Nanobody design against a Micrococcaceae helix-turn-helix protein

The target was a helix-turn-helix domain-containing protein from Micrococcaceae: MNAQPDLTPRTVSVPEAGRILGISQTKSYELAQRGEFPVRVLQIGRMKRVSISQLEAYLNGEEALHEGSAQATA

The starting nanobody, numbered sequentially along its chain, was: QVQLQESGGGLVQAGGSLRLSCAASGSSFIIIVAGWYRQAPGKEREQVAGIIGGGRTFYADSVKGRFTISRDNDTVYLQMNSLKPEDTAVYYCAARVFLPSRGRETYVYWGQGTQVTVSS

Here is the predicted structure of the unmutated complex.
């Protein structure tokens, strides 16, 4: 019998993802239900999960509030 | 659409304290990242502090231990202690905001700035 690779490594629940993003648990569920969550929500079986790497990429990509990384700086 | 309004700037003697506030207003928005920037005359604008997501913070080396960023819902604060003349600048609030009705993109908004002057 082959061991199935872990197909859900490094994921968190919708409310956990919301907490990391600064969104309340109630709002996180509402956004996910409407397909409006800021980071892609994966359906894995019956569970809704969010990739930690995509959360980190989202936050790192949003970390800069100025145009320093995308705009010329003196 | 979101507006950011700074307050709390002014004149203070060296060694003093000020607390800057940045109130965000608008319809249906979530602040993902917020920060404070400053610009002194003739100098480049620099990031002073940032707060990301649920509470990860960043500080410029020149203000560590003296300044503290925090947020309470849609208001972002910068507590500035042990102020020095070199902290004199216009301070700007900025936020990267998620608008749920506009898909997954975020938008950056800036305040108009508030003057902080530290006299010796």
């Amino acid at each position: 019998m082959n061991a199935q690779p872990d197909l859900t490594p490094r994921t968190v629940s919708v409310p956990e993802a919301g907490r990391i993003l600064g969104i309340s648990q109630t709002k996180s569920y509402e956004l996910a239900q409407r397909g409006e969550f800021p980071v892609r929500v994966l359906q894995i079986g019956r569970m809704k999960r969010v990739s930690i790497s995509q959360l980190e990429a989202y936050l790192n990509g949003e970390e800069a509030l100025h145009e320093g990384s995308a705009q010329a700086t003196a | 659409q979101v507006q950011l309004q700074e307050s709390g700037g002014g004149l203070v003697q060296a060694g003093g304290s000020l607390r800057l506030s940045c109130a965000a207003s608008g319809s249906s928005f979530i602040i993902i990242v917020a920060g404070w920037y400053r610009q002194a005359p003739g100098k480049e604008r620099e990031q002073v502090a940032g707060i990301i997501g649920g509470g990860r913070t960043f500080y410029a080396d020149s203000v560590k231990g003296r300044f503290t960023i925090s947020r309470d819902n849609d208001t972002v604060y910068l507590q500035m202690n042990s102020l020095k003349p070199e902290d004199t600048a216009v301070y700007y609030c900025a936020a990267r905001v998620f608008l749920p009705s506009r898909g997954r993109e975020t938008y950056v908004y800036w305040g108009q700035g508030t003057q902080v002057t530290v006299s010796s």

All structures and binding outcomes described here were predicted from models of the complex, not measured.

The first variant combined Arg56→Pro in the binder's CDR2 with Thr106→Ser in CDR3, and was predicted to impair binding. Neither it nor the starting design could be placed reliably on the target, so no contacts explained the difference. The starting design remained the template, the best design so far and the basis for the next variant.

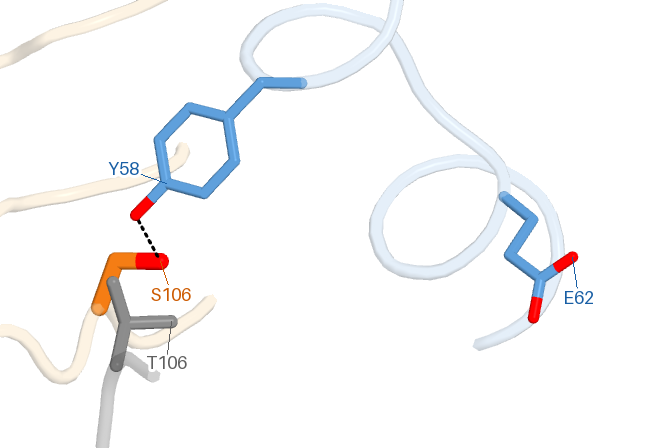
Binder mutation Thr106→Ser is shown with target Tyr58 and Glu62, with the old side chain in gray, the new one in orange and target residues in blue. Only one of the repeated predictions is pictured each time, with dashes for its possible hydrogen bonds; the text follows the consensus of the predictions, so the two can differ.

Gly54→Asp in CDR2, together with Pro100→Leu in CDR3, was disfavored by the calculation. Replacing glycine restricts a backbone and replacing proline loosens it, but without a dependable binding geometry, neither change could be tied to the outcome.

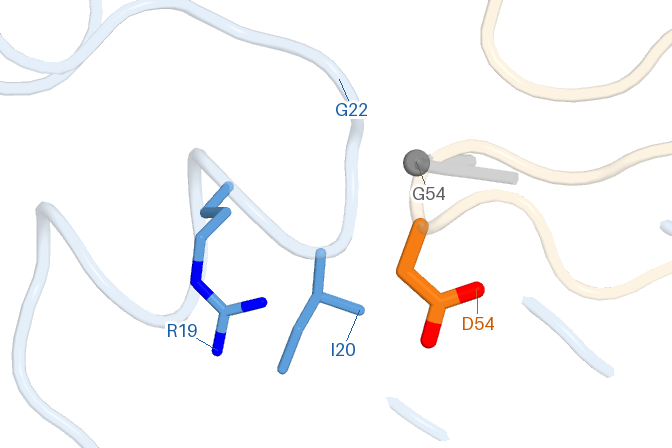
Binder mutation Gly54→Asp is shown with target Arg19, Ile20 and Gly22.

With Arg104→Ser in CDR3, predicted affinity decreased. A long, positively charged side chain became a short, neutral one, and the binder's position on the target stayed uncertain.

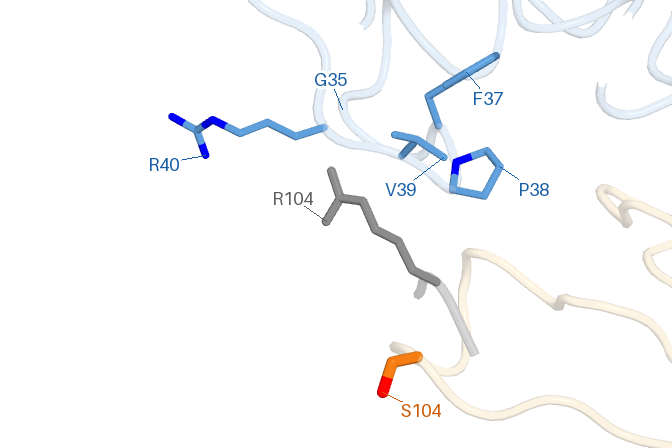
Binder mutation Arg104→Ser is shown with target Gly35, Phe37, Pro38, Val39 and Arg40.

Pairing Arg56→Glu in CDR2 with Arg104→His in CDR3 had a negative predicted effect. The pair reversed one positive charge and largely removed another, but gave no trustworthy interface from which to read a cause.

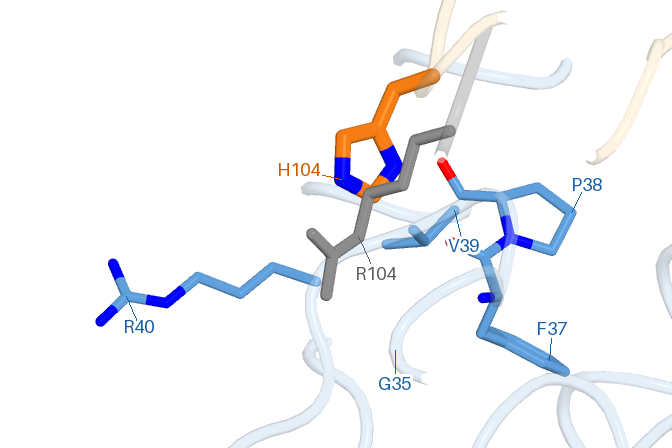
Binder mutation Arg104→His is shown with target Gly35, Phe37, Pro38, Val39 and Arg40.

Arg104→Met was predicted to impair binding. Methionine kept much of arginine's length without its charge, and the placement was still unresolved. Serine and methionine had each been disfavored alone, which suggested some value in arginine's charged, hydrogen-bonding tip. The template kept Arg104.

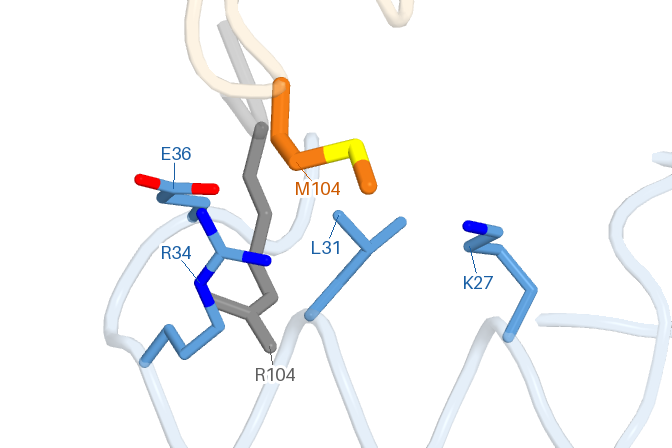
Binder mutation Arg104→Met is shown with target Lys27, Leu31, Arg34 and Glu36, with the old binder superimposed on the new pose.

Ile32→Lys in CDR1 was predicted to improve binding. The binder now took up a well-defined position, in which its Lys32 formed a salt bridge with target Glu62, donated a hydrogen bond to the backbone of target Tyr58 and lay against both residues. Isoleucine could have made neither polar interaction, so lysine probably supplied an anchor where a target helix gives way to an acidic loop. This variant became the template.

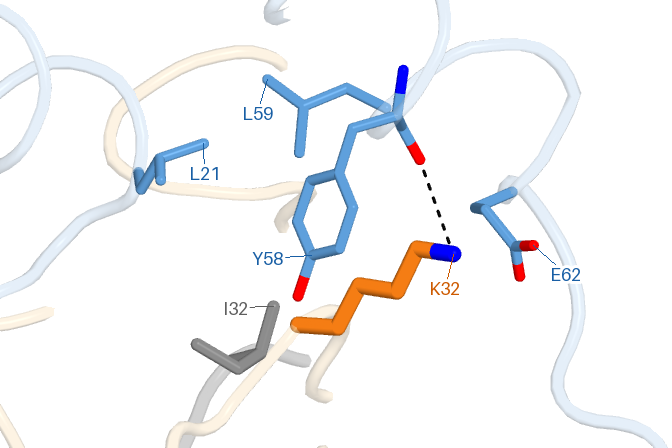
Binder mutation Ile32→Lys is shown with target Leu21, Tyr58, Leu59 and Glu62.

Gly53→Leu in CDR2 was strongly disfavored by the calculation. In the template, Gly53 had just grazed target Ile20, Leu21, Gly22 and Leu59, whereas the variant had no reliable placement. Although those neighbors are largely hydrophobic, the binder loop probably passed too close to them to leave room for leucine.

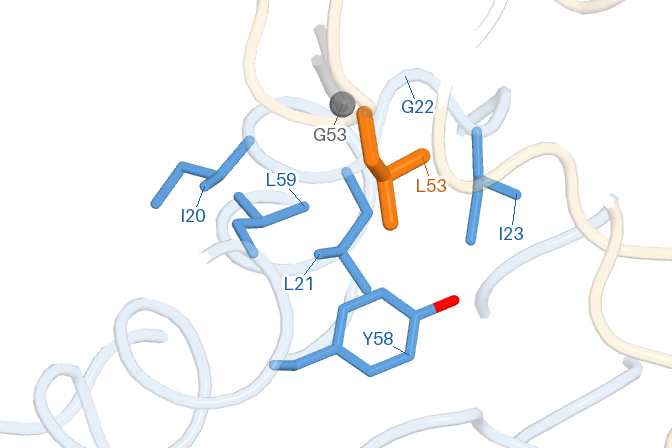
Binder mutation Gly53→Leu is superimposed on the template's pose, with target Ile20, Leu21, Gly22 and Leu59.

When Ile30→Thr in CDR1 was combined with Pro100→Asp in CDR3, predicted affinity decreased sharply. Binder Ile30 had rested against target Ile23, Leu31 and Pro38, and binder Pro100 against target Glu36. After the mutations, the complex was no longer well defined. A hydroxyl in a hydrophobic patch and a carboxylate beside a glutamate were both plausible liabilities, but their effects could not be separated.

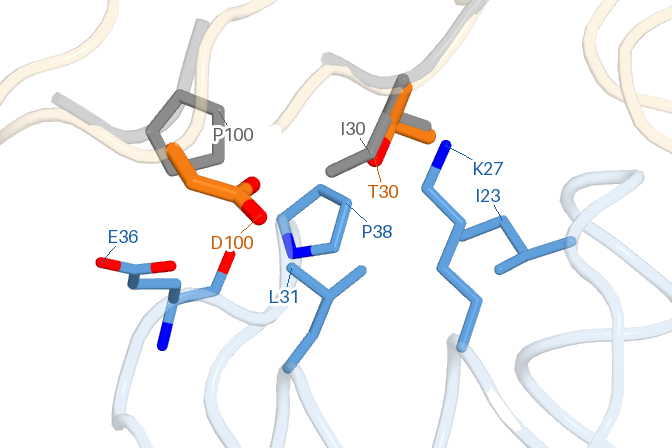
Binder mutations Ile30→Thr and Pro100→Asp are superimposed on the template's pose, with target Ile23, Leu31, Glu36 and Pro38.

For Gly54→Asn in CDR2, the predicted effect was negative. Asparagine preserved glycine's backbone-to-backbone hydrogen bond with target Ile20, added a hydrogen bond to the backbone of target Arg19 and touched target Gly22. Elsewhere, binder Arg45 gained a salt bridge with target Glu67, and binder Arg56 a hydrogen bond to target Asn60. These gains did not explain the outcome, and the template kept its glycine.

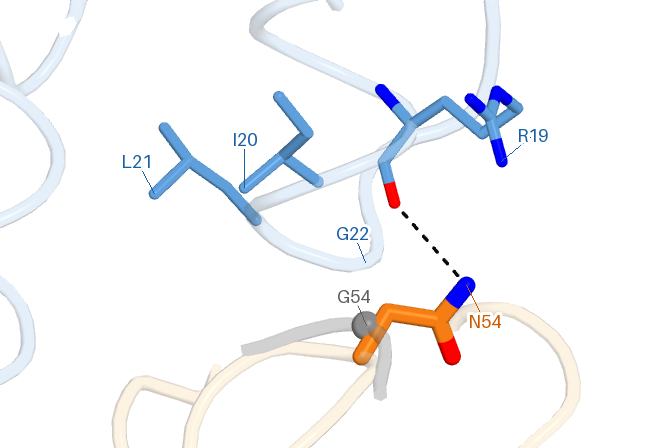
Binder mutation Gly54→Asn is shown with target Arg19, Ile20, Leu21 and Gly22.

Gly54→Leu was predicted to impair binding severely. Glycine had allowed a backbone hydrogen bond with target Ile20, but with leucine the binder could not be positioned with any certainty. Since the similarly sized asparagine had preserved a defined complex, leucine's nonpolar, branched end may have been a particularly poor match for the exposed target backbone.

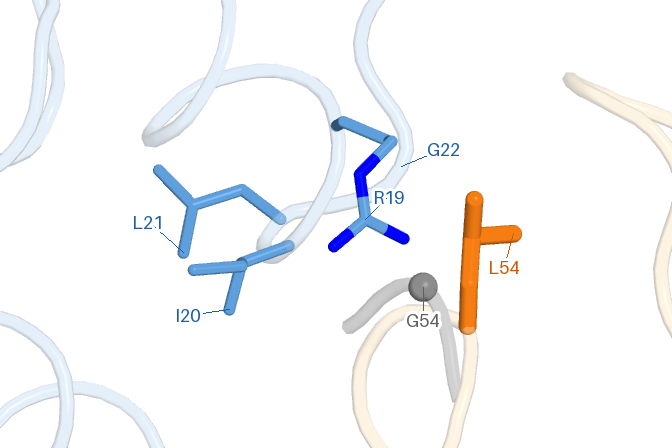
Binder mutation Gly54→Leu is shown with target Arg19, Ile20, Leu21 and Gly22.

Gly54→Asn and Gly55→Thr, made together in CDR2, were favored by the calculation. Binder Asn54 again engaged target Arg19, Ile20 and Gly22, while binder Thr55 settled against target Ile20, where glycine had made no lasting contact. Binder Asn73 gained a backbone-to-backbone hydrogen bond with target Gly22. In exchange, binder Ile30 lost contact with target Ile23 and Pro38, and binder Ile52 with target Glu63.

Because Asn54 alone had been disfavored, Thr55 made the difference in this setting, perhaps by covering the target's isoleucine and stiffening a glycine-rich turn. Whether it would have helped without Asn54 was not tested. Both mutations entered the template.

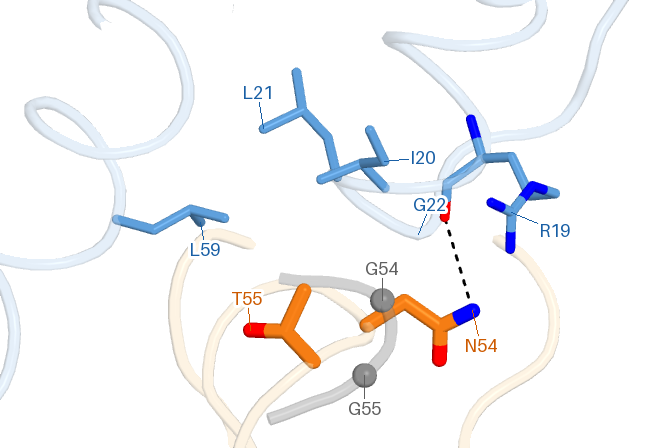
Binder mutations Gly54→Asn and Gly55→Thr are shown with target Arg19, Ile20, Leu21, Gly22 and Leu59.

Thr55→Asp in CDR2, with Arg96→Asn in CDR3, decreased predicted affinity. Binder position 55 lost its hold on target Ile20, and position 96 traded a salt bridge with target Glu62 for contact with target Leu65. Binder Asn54 also lost its hydrogen bond to target Arg19, and binder Asn73 lost its bond to target Gly22 and its close fit against target Ser24. Binder Ile30 regained target Ile23 and Pro38, and binder Gln47 bonded to the backbone of target Leu65, but these gains apparently did not compensate. Either mutation could have been responsible, and neither was kept.

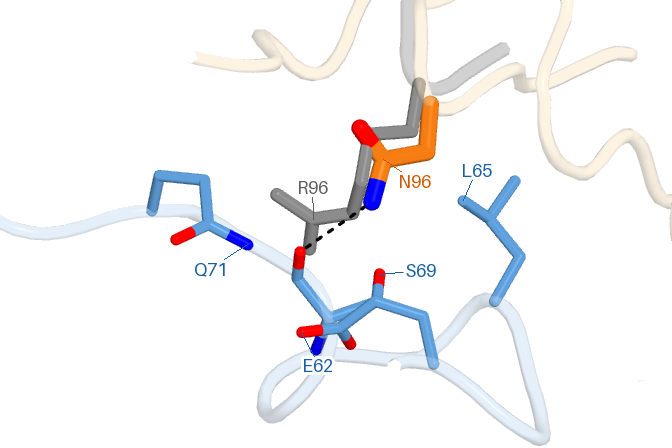
Binder mutation Arg96→Asn is shown with target Glu62, Leu65, Ser69 and Gln71.

Phe29→Leu in CDR1 left predicted affinity essentially unchanged. Both residues hydrogen-bonded to target Lys27 through their own backbone, which probably explained why the side chain mattered little. Binder Ile30 regained contact with target Ile23, while binder Ser28 lost a hydrogen bond to target Glu36. The template retained Phe29.

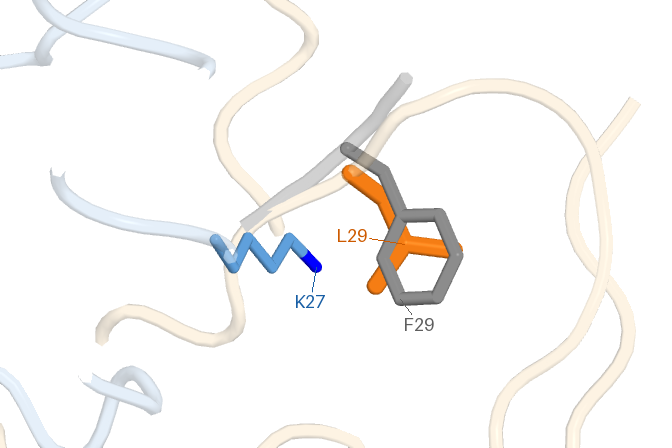
Binder mutation Phe29→Leu is shown with target Lys27.

Pro100→Arg in CDR3 had a strongly negative predicted effect. Where proline had simply leaned on target Glu36, arginine added a salt bridge to it and reached target Leu31, but also came close to the positive charge of target Arg34. Binder Ser28 lost its hydrogen bond to target Glu36, and binder Ile30 regained target Ile23 and Pro38. Charge repulsion, the loss of proline's rigidity or both may have outweighed the new interactions. Pro100 stayed in the template.

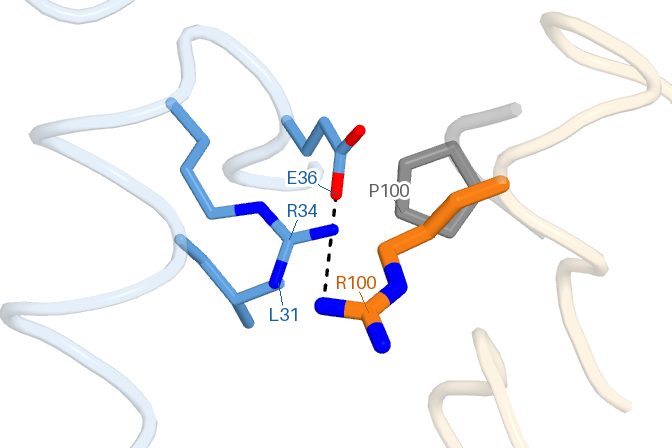
Binder mutation Pro100→Arg is shown with target Leu31, Arg34 and Glu36.

The combination of Lys32→Ser in CDR1 and Arg56→Gln in CDR2 was predicted to impair binding greatly. In the template, Lys32 had engaged target Tyr58 and formed a salt bridge with target Glu62, while Arg56 had formed another with target Glu63. With both charges removed, the model no longer gave a credible binding position. This was consistent with the acidic target loop serving as an anchor, although it did not show how much each mutation cost.

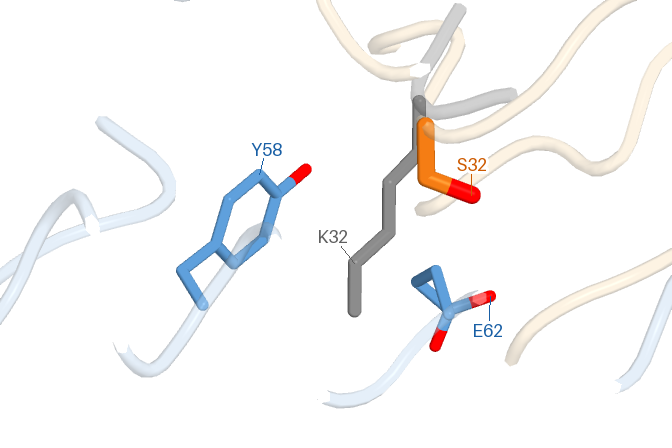
Binder mutation Lys32→Ser is superimposed on the template's pose, with target Tyr58 and Glu62.

With Ile30→Val in CDR1, predicted affinity increased. Isoleucine had touched target Leu31, whereas valine, one carbon smaller, sat against target Pro38. Valine kept the nonpolar, beta-branched character of the position and may have fitted this patch more comfortably, though the exchange of contacts did not by itself explain the gain. The mutation was carried forward.

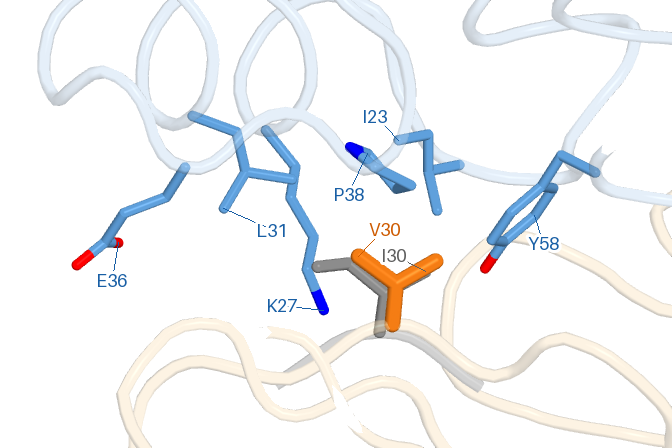
Binder mutation Ile30→Val is shown with target Ile23, Lys27, Leu31, Glu36, Pro38 and Tyr58.

The best design overall carried Ile30→Val, Ile32→Lys, Gly54→Asn and Gly55→Thr. The calculation strongly favored it over the starting design, and its interface was modeled with confidence.

Its sequence was: QVQLQESGGGLVQAGGSLRLSCAASGSSFVIKVAGWYRQAPGKEREQVAGIIGNTRTFYADSVKGRFTISRDNDTVYLQMNSLKPEDTAVYYCAARVFLPSRGRETYVYWGQGTQVTVSS

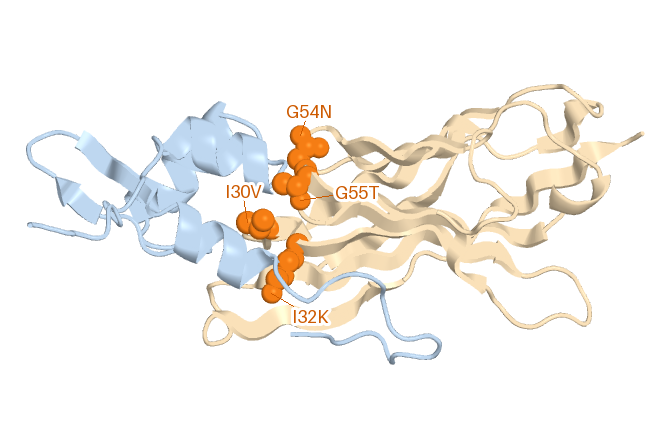
The whole final complex is shown with the target in pale blue, the binder in pale orange and the side chains that differ from the start as orange spheres.

Above all, the predictions favored positive charge facing the target's acidic loop. Binder Lys32, whose introduction first produced a defined complex, paired with target Glu62, as did binder Arg96, while binder Arg56 paired with target Glu63. Around them, the nonpolar and aromatic side chains of binder Val33, Tyr37, Ile52 and Phe58 covered target Leu59 and the stretch from Glu62 to Leu65, although these binder positions were never varied.

Along target residues 19 to 24, the predictions favored a close approach with hydrogen bonds to the backbone. That meant glycine at binder position 53, and asparagine at 54 when accompanied by threonine at 55. The binder's framework took part too, with Arg71 and Asn73 bonding to the target backbone and Asp74 forming a nearby salt bridge with target Lys27. Around target Glu36 to Pro38, the preferred binder had a compact hydrophobic valine at position 30, proline at 100 and arginine at 104, which hydrogen-bonded to the backbone of target Phe37 and Pro38. Binder position 29 tolerated either phenylalanine or leucine.

The binder changes to avoid, by these predictions, were leucine at 53 or 54, arginine at 100, and serine or methionine at 104. Paired mutations also argued, less directly, against removing the positive charges at 32, 56 and 96, making position 30 polar, or placing aspartate at 55 or 100. Added contacts alone were a poor guide, since variants that gained a salt bridge could still lose predicted affinity.